# Substitutions in a minibinder against endoribonuclease YbeY

The target was endoribonuclease YbeY from an Acholeplasmataceae bacterium.

Target sequence: MIKLNLFNNYGPLDFDPKKNLKKVVKAIKKIEQIKNKHVVSFILVNDEEIHSINKQYRNIDRPTDVISFANIDSSEDGILPYELGDIFISIDKTKEQAKSYEHSFLREFCFLACHGMLHLLGYDHQNPEDEKEMIAKQKLVMKRIGLEKEV

Starting binder sequence: MILTATISTPKDDKVKAAVTQLLKDAGFTPSKIYVTPDDDDKNIVNVHILAREDKTGEPRHLPAQLRRNKKTGNWTVYLEIQPPKKVYGGGQ

Modelled complex:
Amino acid sequence: MIKLNLFNNYGPLDFDPKKNLKKVVKAIKKIEQIKNKHVVSFILVNDEEIHSINKQYRNIDRPTDVISFANIDSSEDGILPYELGDIFISIDKTKEQAKSYEHSFLREFCFLACHGMLHLLGYDHQNPEDEKEMIAKQKLVMKRIGLEKEV
Amino acid sequence: MILTATISTPKDDKVKAAVTQLLKDAGFTPSKIYVTPDDDDKNIVNVHILAREDKTGEPRHLPAQLRRNKKTGNWTVYLEIQPPKKVYGGGQ
Repeated sequence: MIKLNLFNNYGPLDFDPKKNLKKVVKAIKKIEQIKNKHVVSFILVNDEEIHSINKQYRNIDRPTDVISFANIDSSEDGILPYELGDIFISIDKTKEQAKSYEHSFLREFCFLACHGMLHLLGYDHQNPEDEKEMIAKQKLVMKRIGLEKEV
Repeated sequence: MILTATISTPKDDKVKAAVTQLLKDAGFTPSKIYVTPDDDDKNIVNVHILAREDKTGEPRHLPAQLRRNKKTGNWTVYLEIQPPKKVYGGGQ
């Protein structure tokens, strides 16, 4: 079981983020055959907040769409459950990118959540081989939840 | 290492104050503290902390949880000092 904690620090939304994030997490759990108990946290923020985090933690002085904090070893034995890590998503950037890429907001939101989850699981895209593997996994997850890009 | 404090209410400002004090005593300076009630258990409040370690300046992401003692009505903050995390950005 992967427990999902949602922190909505953005404000009122016109969709159900928890329901959709559960679909992404469940699909990833199945595809990656995760059997141990884990916790993942999603924090929904605006561009100003994610800009601040991006500058502080990555030294990049601009907003971004998603930032992930991964527990490298998953061997954490503290009082808290096994944490995969945290995923910060800018709702502002999600709206902008959905419009720019000409697909639904929901599709973009779930794509960013999936991307963040795969990073927490150790996937990367710093070289062509790793990028190819991560893209293939993203496609499988999006297909499983019915949000595969058609166009 | 687990740090604890007891407070009478889980209101955001009281939670943030308790967490800030625990962090300061442990050599950390918080920049952001996110607080949300647990979806499944009314006696749990979840907390995520962005902070820096004072000695090194190293940014840290730290989880915490509040749990209500049903007999006293008080809330205990449990804050775990965890190793640094790897940070990923953007769909690029």

All structures and binding outcomes here were predicted computationally, and none was measured in an experiment.

## 1. R52K/K85P

Were the starting binder to take on R52K/K85P, the predicted result would be essentially no change in binding. Binder Lys52 preserved the arginine's hydrogen bond to the backbone of target Gln56. In a binder loop, Lys85 had rested against target Phe69, Ala70 and Asn71, whereas the compact proline reached only Phe69. Those extra contacts appeared dispensable, and the starting design was kept.

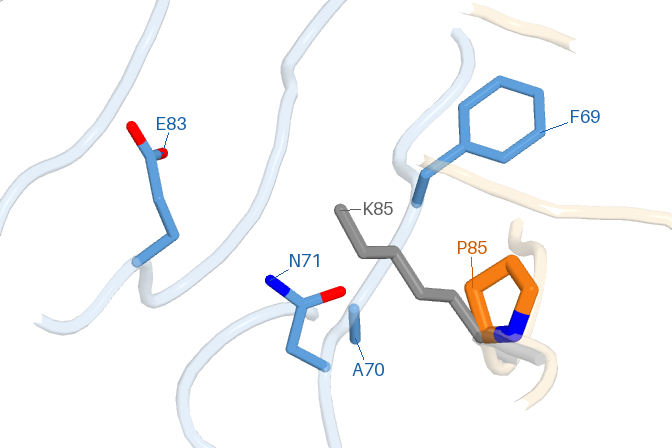
K85P, with the old side chain in gray, the new one in orange, and target Phe69, Ala70, Asn71 and Glu83 in blue. Here and below, any dashes link polar atoms that lie close in one sampled model; the text goes by what most predictions agree on, which may be fewer bonds.

## 2. E80A/G90F

Binding was modelled for E80A/G90F, which neither helped nor hurt. Binder position 80 only grazed the target with either side chain. In the binder's tail, Phe90 lay against target Asp65, Val66, Phe111, Leu112 and His115, but gave up the glycine's backbone hydrogen bonds to Val66 and His115. Neither substitution was retained.

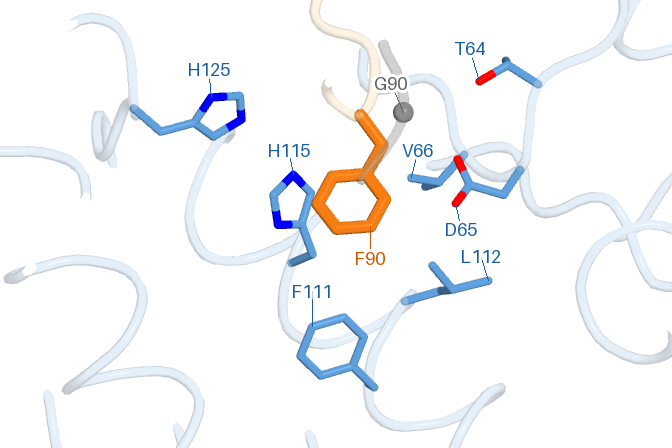
G90F in the double mutant, beside target Asp65, Val66, Phe111, Leu112 and His115.

## 3. G90F

With G90F alone, engagement with the target was predicted to be preserved. The ring made the same trade, and in both mutants neighboring binder Gly91 lost its backbone hydrogen bond to target Asp65. New hydrophobic contact probably just offset the missing bonds, so Gly90 stayed.

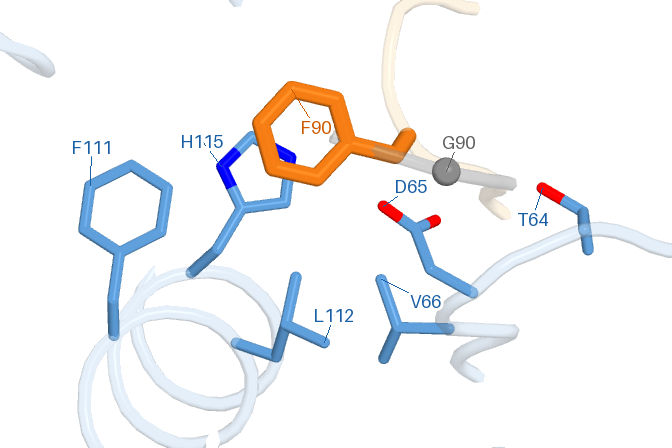
G90F alone, among target Thr64, Asp65, Val66, Phe111, Leu112 and His115.

## 4. D39E

Were the binder to adopt D39E, binding would be expected to stay about the same. Binder loop residue Asp39 formed a salt bridge with target Lys18, and the longer glutamate kept it while leaning on the lysine. Either acid seemed to serve, and the starting design remained the best design so far.

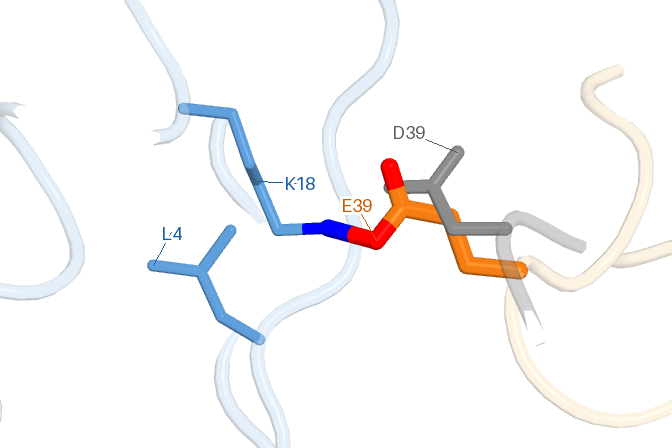
D39E beside target Leu4 and Lys18.

## 5. G91S/Q92R

Binding was computed for G91S/Q92R, and the pair helped. Binder Ser91 kept the backbone hydrogen bond to target Asp65, added another through its hydroxyl, and touched target His115. At the binder's last position, Gln92 had rested on target His125. Arg92 instead lay against target Tyr101 and Phe111 and formed a salt bridge with Glu108.

Arginine suits a patch where aromatic rings adjoin an acid, but either substitution could have supplied the gain. Both were carried forward.

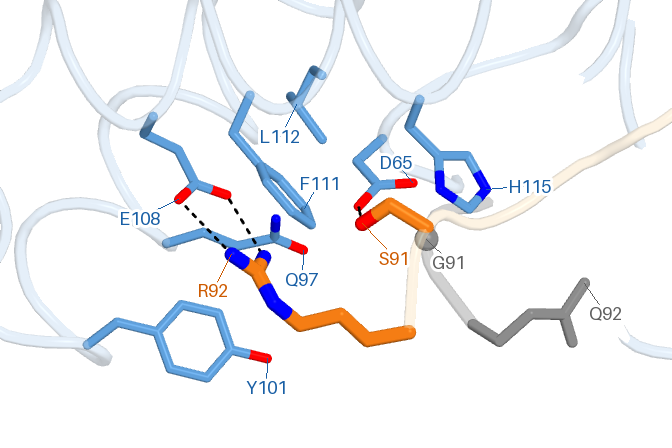
G91S/Q92R with target Asp65, Tyr101, Glu108, Phe111 and His115.

## 6. R60H/R92Q

If the best design so far took on R60H/R92Q, its predicted engagement would be preserved. Binder position 60 bonded to target Tyr57 through its backbone, which histidine did equally well. Binder Gln92 lost the arginine's contacts and found no stable partner. This hinted that the terminal salt bridge mattered little, although the second substitution clouded the comparison. The mutant was set aside.

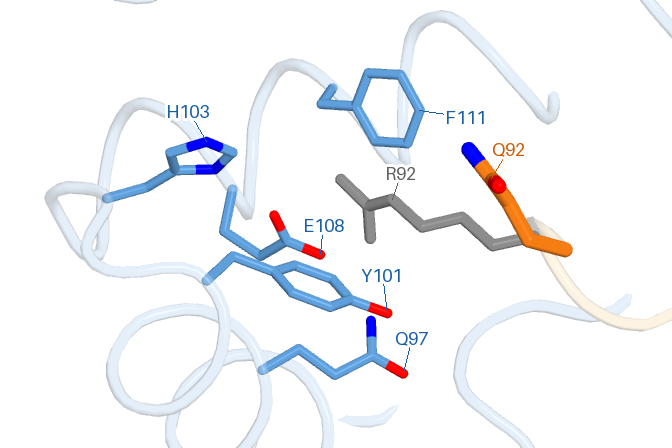
R92Q near target Tyr101, Glu108 and Phe111.

## 7. Y34W/D40E

Were the binder to take on Y34W/D40E, the predicted result would be weaker binding. On the binder's second strand, Tyr34 sat against target Phe7, Asn9, Ile43 and Phe88 and hydrogen-bonded to Glu49. Tryptophan covered that patch but lost Glu49. Since binder Glu40 maintained the aspartate's salt bridge with target Lys3, the ring swap was the likelier cause, though it was not tested alone. Both were dropped.

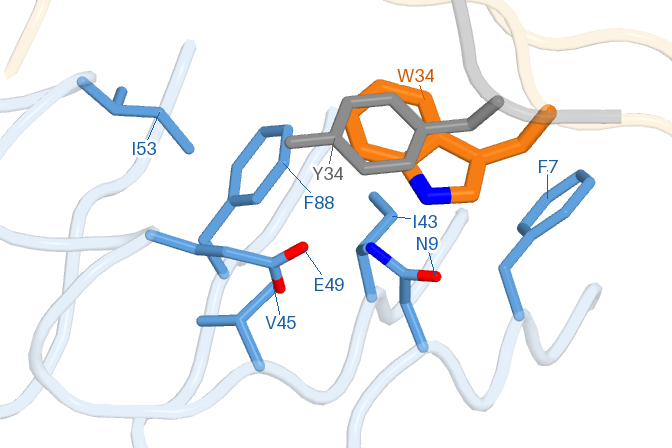
Y34W among target Phe7, Asn9, Ile43, Glu49 and Phe88.

## 8. Y88N

Binding was modelled for Y88N, which made no appreciable difference. On the binder's last strand, Asn88 lost the tyrosine's side-chain contacts with target Ser68 and Ala70, but still touched His119 and paired backbone to backbone with Ser68. That pairing needs no aromatic ring, which may explain the tolerance. Tyr88 stayed.

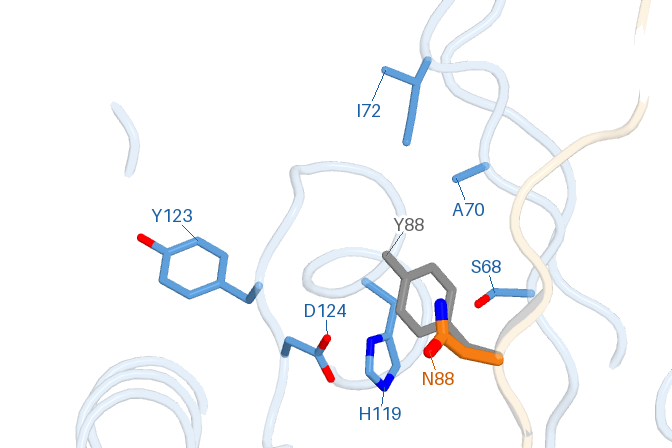
Y88N beside target Ser68, Ala70 and His119.

## 9. D40W/G90H

With D40W/G90H, engagement was predicted to be impaired. Binder Trp40 exchanged a salt bridge with target Lys3 for packing against Met1, Lys3 and Leu4. In the tail, binder His90 hydrogen-bonded to target Asp65 but lost the backbone bond to His115, while binder Ser91 lost its own bonds to Asp65. The missing charge pair, the disturbed tail or both could have been responsible, and neither substitution was kept.

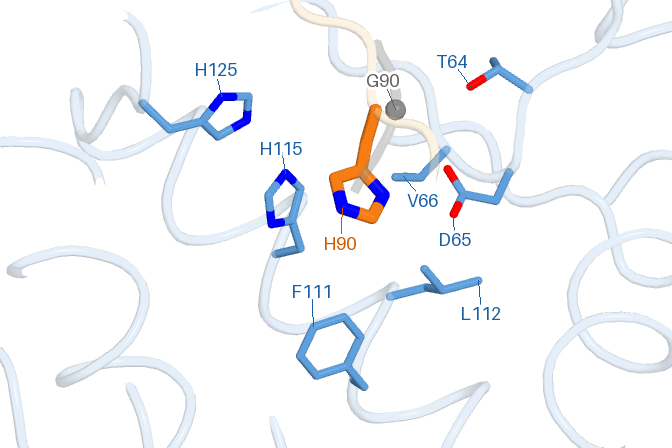
G90H with target Thr64, Asp65, Val66 and His115.

## 10. T36A

Were the binder to adopt T36A, the computed result would be an improvement in binding. On the binder's second strand, threonine and alanine both touched target Phe7, so the contacts did not explain the gain. A small nonpolar methyl group may simply have fitted against the ring better than a branched, partly polar side chain. Ala36 joined the best design so far.

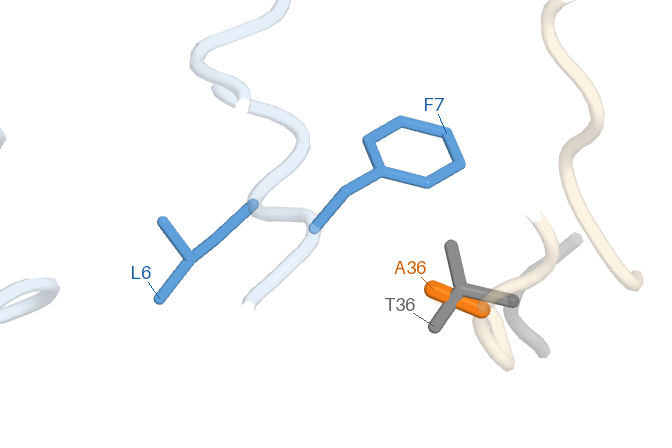
T36A next to target Leu6 and Phe7.

## 11. Y34F

Binding was modelled for Y34F, which hurt it. Binder Phe34 still met target Phe7, Asn9, Ile43 and Phe88, but no longer touched or hydrogen-bonded to Glu49. Because phenylalanine is tyrosine without the hydroxyl, this mutant pointed directly to that group's value, and it fitted the earlier tryptophan result. Tyr34 was retained.

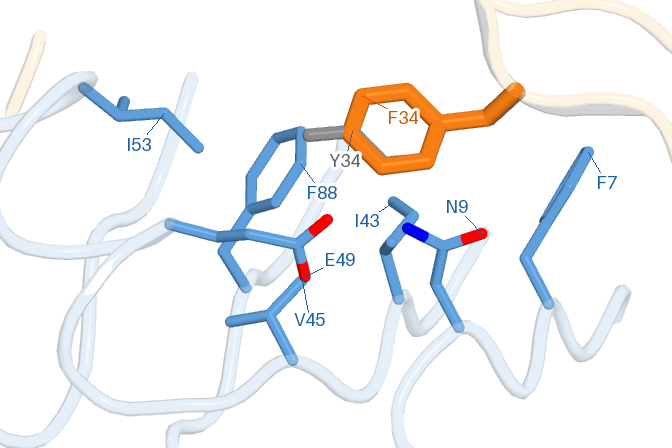
Y34F among target Phe7, Asn9, Ile43, Glu49 and Phe88.

## 12. G89E/S91A

If the binder took on G89E/S91A, its engagement would be expected to hold steady. Binder Gly89 had made only glancing contact, whereas Glu89 formed salt bridges with target Arg58 and Arg62 and a hydrogen bond with Thr64. However, binder Ala91 lacked the hydroxyl that bonded to target Asp65, and binder Arg60 and Gly90 lost backbone bonds to target Tyr57 and Thr64, respectively. Gains and losses may have cancelled, and the pair was not adopted.

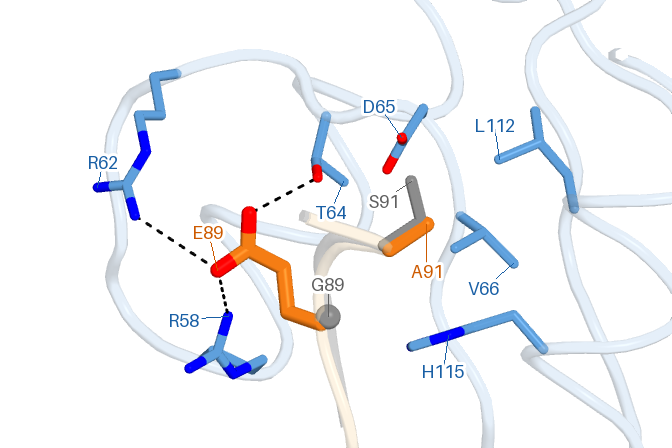
G89E/S91A with target Arg58, Arg62, Thr64, Asp65 and His115.

## 13. S31K/D39Y

Were the binder to take on S31K/D39Y, predicted binding would decline. Binder Ser31 had hydrogen-bonded to target Gln56, which the lysine hardly reached. Binder Tyr39 still leaned on target Lys18 but had no charge to sustain the salt bridge. Each substitution removed a polar interaction, so either might have contributed, and both were discarded.

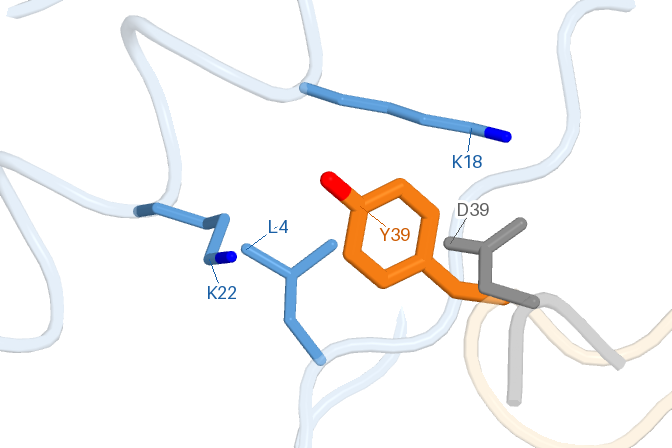
D39Y near target Leu4, Lys18 and Lys22.

## 14. V35I/H48K

Binding was computed for V35I/H48K, and the pair helped greatly. Binder position 35 only brushed target Phe7 before and after. On the binder's third strand, His48 had hydrogen-bonded to target Ser41 and Asp86. Lys48 let go of Ser41, stayed against Phe7, and formed salt bridges with both Glu83 and Asp86 of the target.

A flexible, positively charged side chain reaching two acids was the most plausible explanation, although a contribution from Ile35 could not be excluded. This mutant became the best design so far.

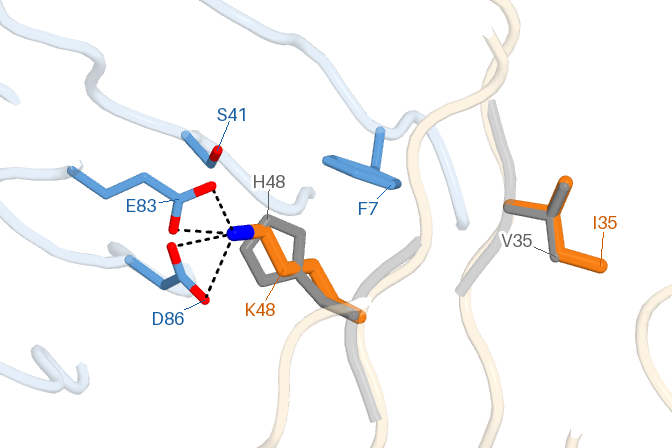
V35I/H48K with target Phe7, Ser41, Glu83 and Asp86.

## 15. K86R/S91P

With K86R/S91P, engagement was predicted to be preserved. Binder Arg86 kept the lysine's backbone pairing with target Ala70. Binder Pro91 surrendered the serine's hydrogen bonds to target Asp65 but added contact with Phe111 and Leu112, while binder Gly90 lost backbone bonds to target Thr64 and His115. Nonpolar packing again seemed to compensate for polar losses in the tail. Neither substitution was carried forward.

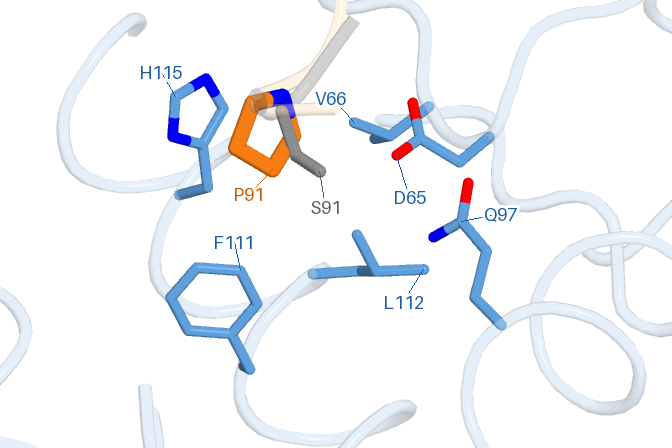
S91P beside target Asp65, Phe111, Leu112 and His115.

## 16. Y34K

Were the binder to adopt Y34K, the predicted result would be a large loss of binding. Binder Lys34 still touched target Phe7, Asn9, Ile43 and Phe88, and even formed a salt bridge with Glu49. Meanwhile, binder Lys32 lost its own bridge to Glu49, and binder Lys48 lost its bridge to target Glu83. A slender, charged chain probably filled this largely hydrophobic patch poorly, and may have competed with Lys32 for the acid. Tyr34 stayed.

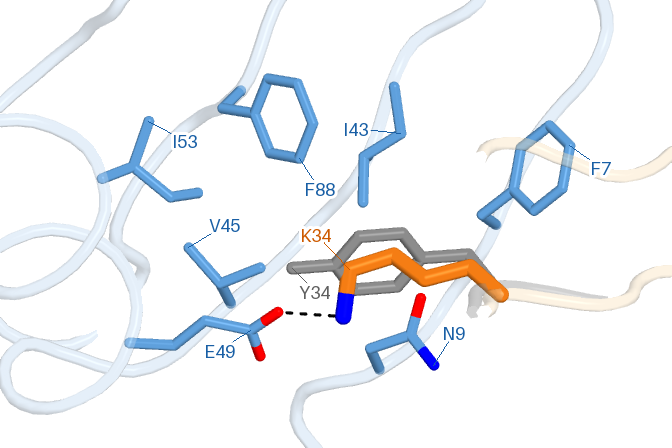
Y34K among target Phe7, Asn9, Ile43, Glu49 and Phe88.

## 17. K32Y/L50Y

Binding was modelled for K32Y/L50Y, which hurt it. Binder Tyr32 traded the salt bridge with target Glu49 for hydrogen bonds to Ser52 and Gln56 and packing along their helix. Binder Leu50 had touched target Ile53 and Tyr57. Tyr50 left Ile53 and reached target Phe69, Asp86 and Phe88, hydrogen-bonding to the aspartate.

Elsewhere, binder Arg60 lost its backbone bond to target Tyr57, and binder His61 lost touch with target Phe88. The contacts gained made the decline hard to explain, though two bulky rings may have crowded their neighbors. The pair was rejected.

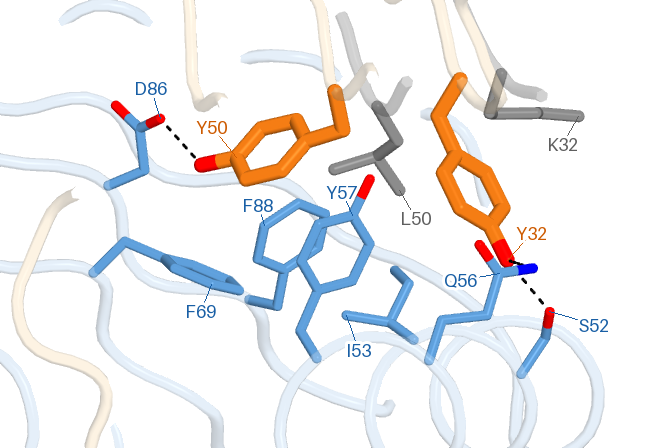
K32Y/L50Y with target Ser52, Ile53, Gln56, Tyr57, Phe69, Asp86 and Phe88.

## The final design

The best design overall carried V35I/T36A/H48K/G91S/Q92R. It was predicted to bind far better than the starting design, with a confidently modelled interface.

Final binder sequence: MILTATISTPKDDKVKAAVTQLLKDAGFTPSKIYIAPDDDDKNIVNVKILAREDKTGEPRHLPAQLRRNKKTGNWTVYLEIQPPKKVYGGSR

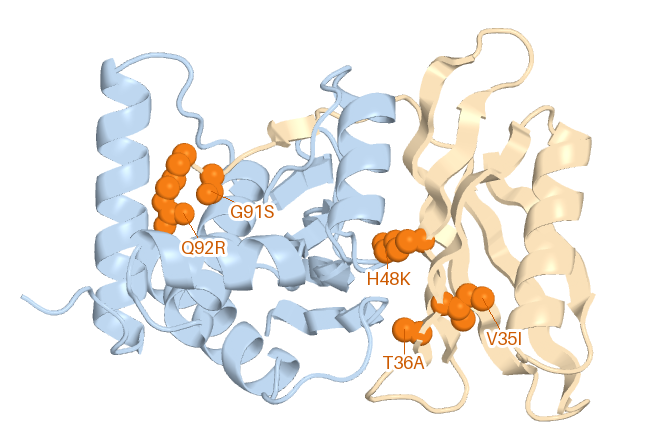
The whole final complex, with the target in pale blue, the binder in pale orange, and side chains that differ from the start as orange spheres.

## What this target wants from a binder

The predictions favored tyrosine at binder position 34, with its ring against target Phe7, Ile43 and Phe88 and its hydroxyl on Glu49. They also favored a small alanine at binder position 36, facing target Phe7. The largest predicted gain came with binder Lys48 reaching target Glu83 and Asp86, introduced alongside Ile35. Acids at binder positions 38 to 40 complemented target Lys3 and Lys18.

The binder's last strand and tail paired through their backbone with target Val66, Ser68 and Ala70, and tolerated varied side chains. Binder Ser91 and Arg92 were favored together, though neither appeared indispensable.

The predictions argued against phenylalanine and especially lysine at binder position 34. More tentatively, since the evidence came from double mutants, they discouraged tryptophan there, aromatics in place of the acids at 39 and 40, lysine at 31, histidine at 90, and paired tyrosines at 32 and 50. Overall, they favored matching charges and preserving well-placed hydrogen bonds over adding bulk for extra contact.